# Varying a nanobody against an ester cyclase

Target, an ester cyclase from the Terrabacteria group (possibly a single domain): MFDKKANIAAQEAFGEAVNTGDLDAFDGLVDPKSVDHDPAPGQQPGPEGYKQFFTEMRTAFPDLHIEVENLVADDDQVAFAYTLTGTHEGPFQGHEATGKSVQVRGLQISRFADGKLTERWGSTDEVGILTQLGVN

Starting nanobody (VHH): DVQLQASGGGSVQAGGSLRLSCVASQNVSDIPIMGWYRQVPGSQRERVALIIFGGTNYAGSVEGRFTISRDNAKNSIYLQMNNLKPEDSAVYYCRAYALGSYWGQGTQVTVSS

The site is mostly helical, covering target residues from Phe2 to Glu16 and from Asp22 to Leu29, plus Asp114, Gly115 and Lys116. The binder meets it with all three CDR loops and its framework. Numbering is sequential along each chain, not an antibody scheme. All structures and binding outcomes here are computed, not measured. The starting design is the first running best.

## 1. Leu99Lys

Binder Leu99, in CDR3, packs against target Lys5 and Ile8. Compared with the running best, the Leu99Lys variant is predicted to bind much worse. It finds no reliable pose, perhaps because a positive charge replaces a hydrophobic contact beside the target's own lysine.

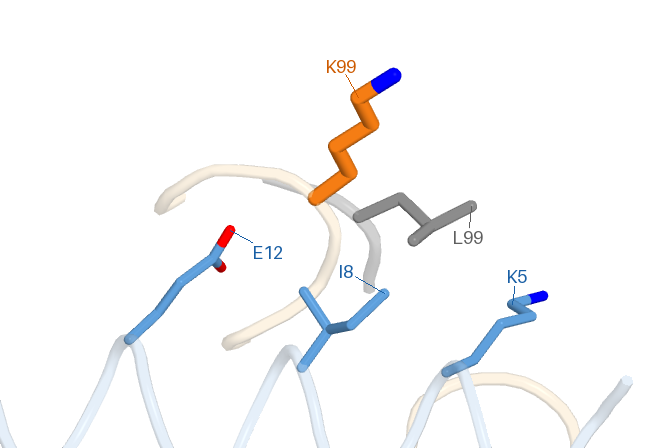
Leu99Lys with target Lys5, Ile8 and Glu12, showing the old side chain in gray, the new one in orange and target residues in blue. Throughout, dashed lines are the polar contacts of just the one model drawn; the text goes by what most predictions agree on, which may be fewer bonds.

## 2. Gly55Ser

Binder Gly55, in CDR2, has no steady target contact. Against the running best, Gly55Ser comes out better in predicted binding and is kept. The serine only grazes target Lys116, while binder Phe53 gains packing against target Ala6. Serine is less flexible than glycine and may help settle the loop.

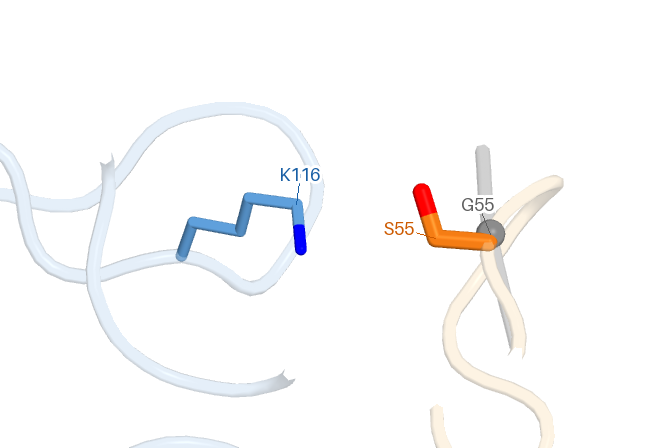
Gly55Ser with target Lys116.

## 3. Asn57Lys and Tyr97Leu

In CDR2, Asn57 rests on target Gly28. In CDR3, Tyr97 packs against target Glu12 and Ala13 and hydrogen-bonds to Glu16. In the model, the pair makes the binder far less sticky toward the target. No dependable pose emerges, and the effects of the added charge and the lost ring cannot be separated.

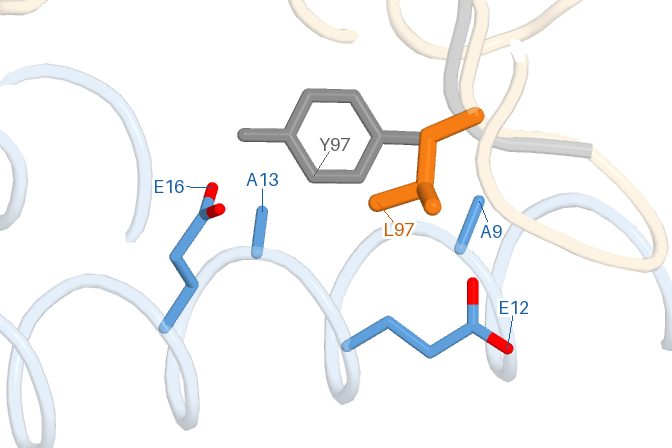
Tyr97Leu, laid onto the earlier design's pose, with target Ala9, Glu12, Ala13 and Glu16.

## 4. Tyr97Ser

Binder Tyr97 changes alone, with its packing on target Glu12 and Ala13 and its bond to Glu16 in play. The predicted consequence is greatly weakened binding. Serine just brushes target Ala9, and binder Ile33 loses target Ala10. The small side chain probably leaves the helix face uncovered.

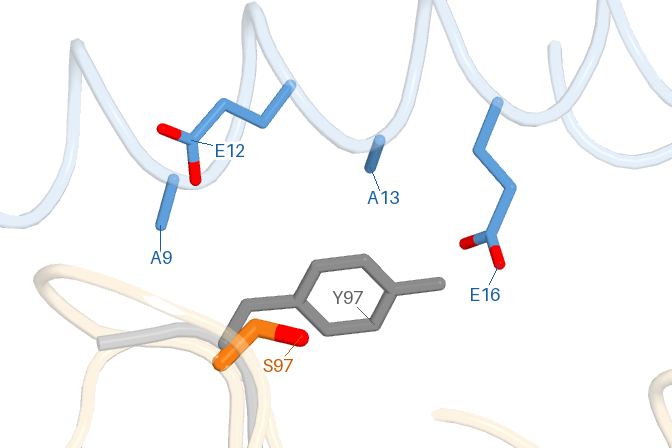
Tyr97Ser with target Ala9, Glu12, Ala13 and Glu16.

## 5. Ala98Arg

Binder Ala98, in CDR3, makes no consistent contact. Under Ala98Arg, computed binding is much worse. The arginine lands near target Lys5, where the two positive charges likely repel.

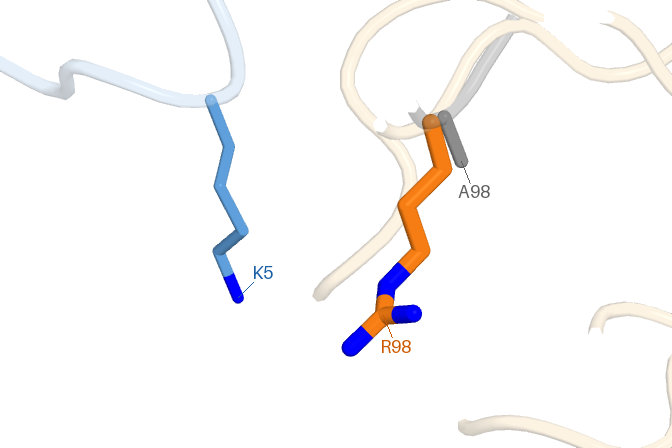
Ala98Arg with target Lys5.

## 6. Pro32Leu

Binder Pro32, in CDR1, sits against target Lys5, Ala6 and Ala9. With Pro32Leu, the binder is expected to grip the target far worse. Leucine retains only Ala6, and binder Phe53 loses its own contact with that residue. Proline's compact, rigid ring seems to fit this helix better than a longer, branched chain.

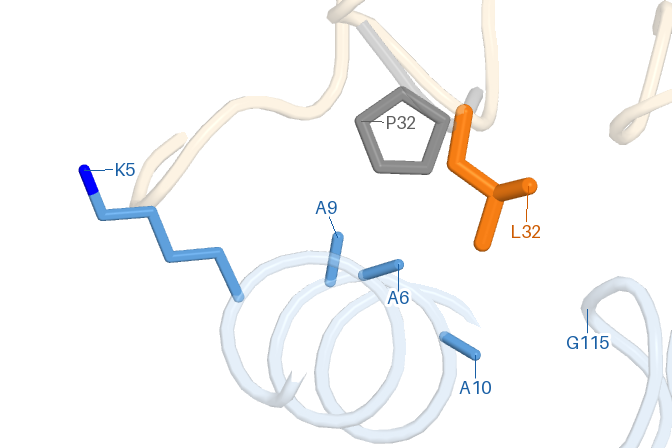
Pro32Leu with target Lys5, Ala6, Ala9, Ala10 and Gly115.

## 7. Ser55Ala and Arg95Ser

Binder Ser55 grazes target Lys116, and Arg95, in CDR3, forms a salt bridge with target Glu16. Set against the running best, this variant's predicted binding is much worse. Neither new residue holds a contact, and binder Tyr97 loses its hydrogen bond to Glu16. Leaving that glutamate without partners is a plausible cause, though neither change is isolated.

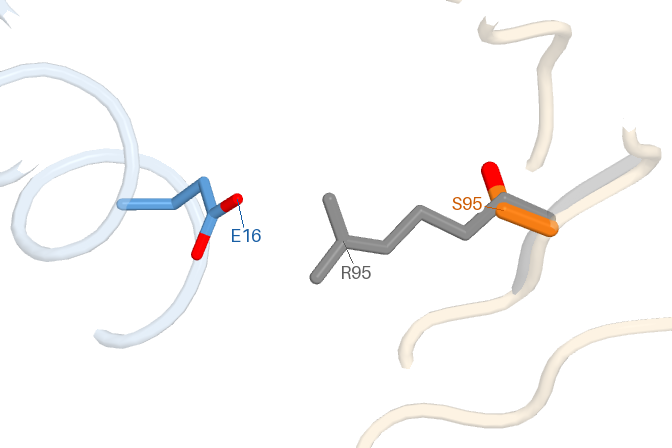
Arg95Ser with target Glu16.

## 8. Ala98Asp

Binder Ala98 still has no steady partner on the target. Ala98Asp improves on the running best in predicted binding and is carried forward. Aspartate forms a salt bridge with target Lys5, although binder Ile33 loses target Ala10. Given the opposite result with arginine, charge complementarity is the likely explanation.

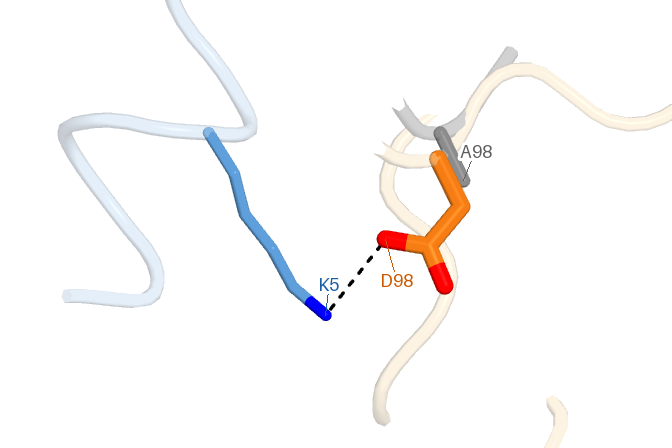
Ala98Asp with target Lys5.

## 9. Asp98Leu and Gly100Glu

Binder Asp98 pairs with target Lys5, and Gly100, also in CDR3, lightly touches target Glu12. Together the changes leave the modelled binder much less sticky. Leu98 packs against Lys5 without a salt bridge, and Glu100 grazes the like-charged Glu12. In CDR1, Asp30 loses its backbone hydrogen bond to target Lys5, and Pro32 loses target Phe2 and Lys5. Binder Ile33 regains target Ala10 and binder Tyr37 bonds to target Glu16, apparently without compensating. Either change could be responsible.

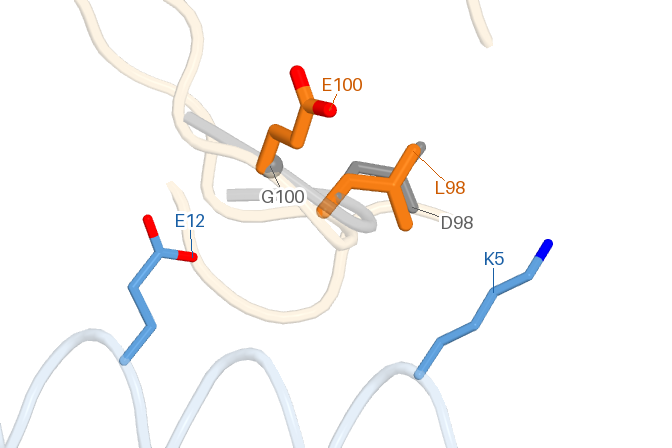
Asp98Leu and Gly100Glu with target Lys5 and Glu12.

## 10. Tyr97Leu and Asp98Glu

Binder Tyr97 now covers target Ala9, Glu12 and Ala13 and bonds to Glu16, while Asp98 pairs with target Lys5. The computed consequence is weakened binding. Leu97 keeps the packing partners but lacks the hydrogen bond, and Glu98 keeps the salt bridge while packing against Lys5. Leucine may cover the helix less well than a flat ring, or the longer acid may fit less neatly.

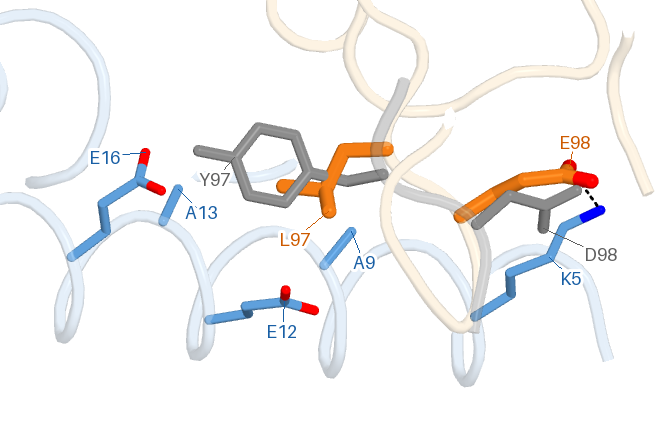
Tyr97Leu and Asp98Glu with target Lys5, Ala9, Glu12, Ala13 and Glu16.

## 11. Phe53Gln and Tyr97Phe

In CDR2, Phe53 packs against target Phe2, Ala6, Asp114 and Gly115. Binder Tyr97 lies on target Ala9, Glu12 and Ala13 and bonds to Glu16. Under these changes, predicted binding is better, and the variant becomes the running best. Gln53 keeps Phe2 and Asp114. Phe97 retains the ring's packing, and framework Tyr37 now supplies a hydrogen bond to target Glu16. The hydroxyl at 97 thus appears dispensable here, but the gain cannot be assigned to either change alone.

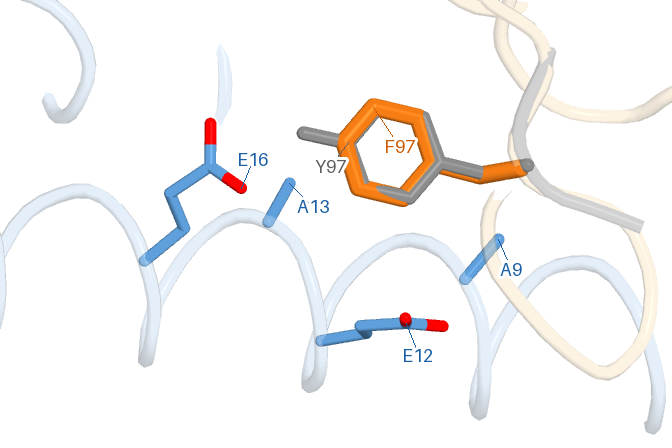
Tyr97Phe with target Ala9, Glu12, Ala13 and Glu16.

## 12. Asp98Tyr

Binder Asp98 holds its salt bridge with target Lys5. With Asp98Tyr, the predicted grip is worse. Tyrosine packs against Lys5, but the bridge and the backbone bond from binder Asp30 both disappear. A new backbone bond between binder Gly100 and target Glu12 does not seem to replace the charge pairing.

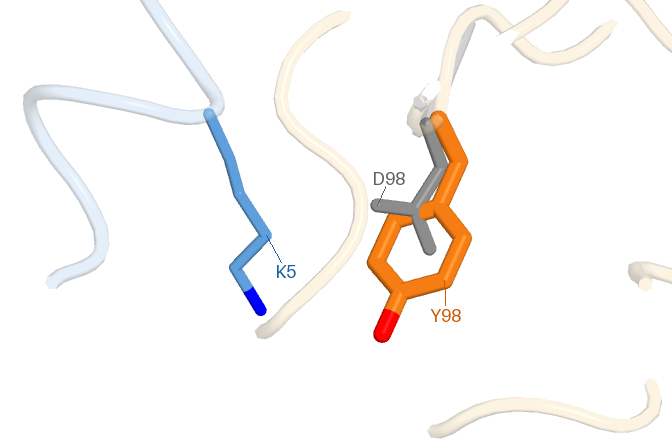
Asp98Tyr with target Lys5.

## 13. Ile33Val

Binder Ile33, in CDR1, packs against target Ala9. Compared with the running best, the Ile33Val variant is predicted to bind worse. Valine still reaches Ala9, but binder Tyr37 loses its bond to target Glu16. Removing a methyl group may subtly shift how the binder sits.

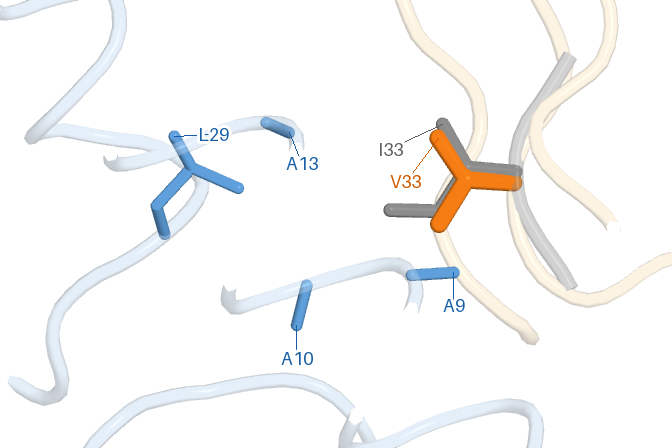
Ile33Val with target Ala9, Ala10, Ala13 and Leu29.

## 14. Asp30Leu

Binder Asp30, in CDR1, hydrogen-bonds to target Lys5 through its backbone. Asp30Leu falls below the running best in computed binding. The backbone bond survives, but binder Pro32 and Gln53 both lose target Phe2. The aspartate side chain may help position the loop.

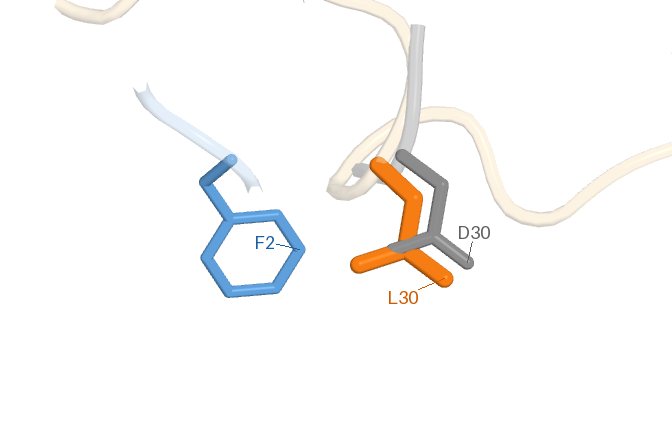
Asp30Leu with target Phe2.

## 15. Pro32Phe

Binder Pro32 now nestles against target Phe2, Lys5, Ala6 and Ala9. Pro32Phe renders the binder far less sticky in the prediction. Phenylalanine keeps only Ala6 and reaches target Gly115. Binder Gln53 loses target Asp114, while binder Leu99 picks up target Ile8. As with leucine, extra bulk and lost rigidity probably spoil a close fit.

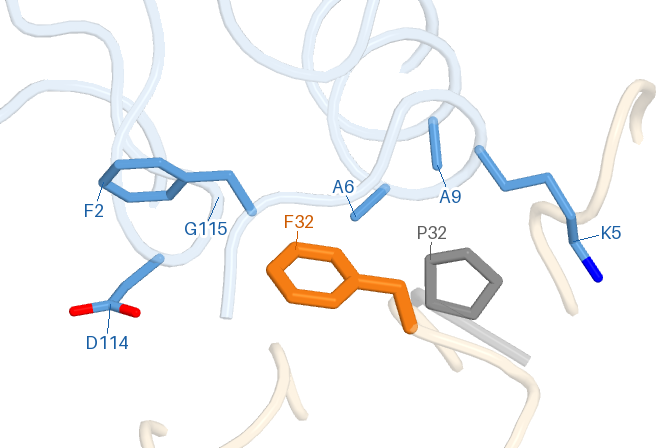
Pro32Phe with target Phe2, Lys5, Ala6, Ala9, Asp114 and Gly115.

## 16. Ile31Phe

Binder Ile31, in CDR1, makes only glancing contact with target Phe2. The expected consequence of Ile31Phe is greatly weakened binding. The ring finds no steady partner. Binder Gln53 loses target Phe2, binder Leu99 trades target Lys5 for Ile8, and binder Gly100 gains a backbone bond to target Glu12. These shifts do not readily explain so large a drop.

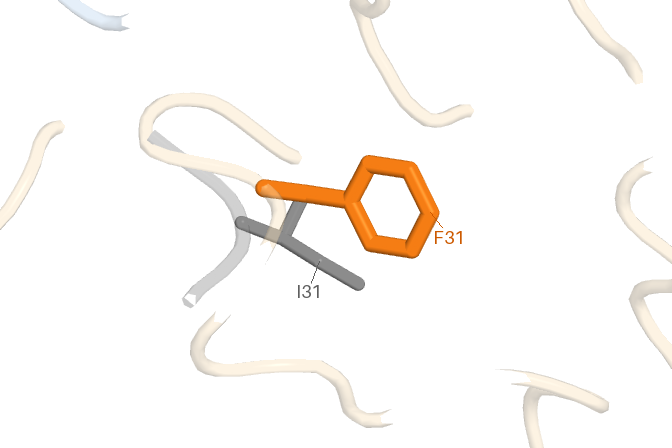
Close-up of Ile31Phe, with no target residue near enough to draw.

## The best design and what the target wants

The overall best is variant 11, carrying Phe53Gln, Gly55Ser, Tyr97Phe and Ala98Asp. Its modelled interface is confident, and its predicted binding is far better than the starting design's.

Final sequence: DVQLQASGGGSVQAGGSLRLSCVASQNVSDIPIMGWYRQVPGSQRERVALIIQGSTNYAGSVEGRFTISRDNAKNSIYLQMNNLKPEDSAVYYCRAFDLGSYWGQGTQVTVSS

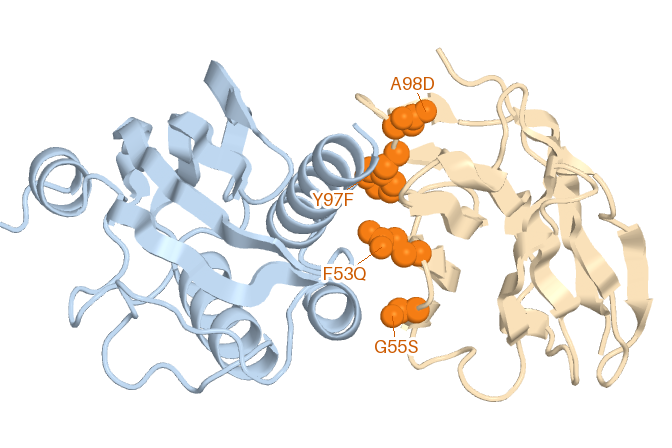
The final complex, with the target in pale blue, the binder in pale orange and side chains that differ from the start as orange spheres.

The predictions favor close packing along the target's first helix, flanked by complementary charges. On the binder, that means compact proline at 32, isoleucine at 33, an aromatic ring at 97 over target Ala9, Glu12 and Ala13, and hydrophobic leucine at 99. Target Lys5 is best met by aspartate at 98 and the backbone of binder Asp30. Target Glu16 pairs with binder Arg95 and Tyr37.

Around this core, serine is preferred to glycine at binder position 55, and glutamine is accommodated at 53. Binder Ile52 and Asn57 rest on target Gly28, and framework Arg47 forms a salt bridge with target Asp22, though none of these three is tested alone.

The predictions argue against positive charge at binder positions 98 and 99, bulky replacements at 31 and 32, and shrinking 33 or 97. They also disfavor trading the aspartates at 30 and 98 for large uncharged side chains.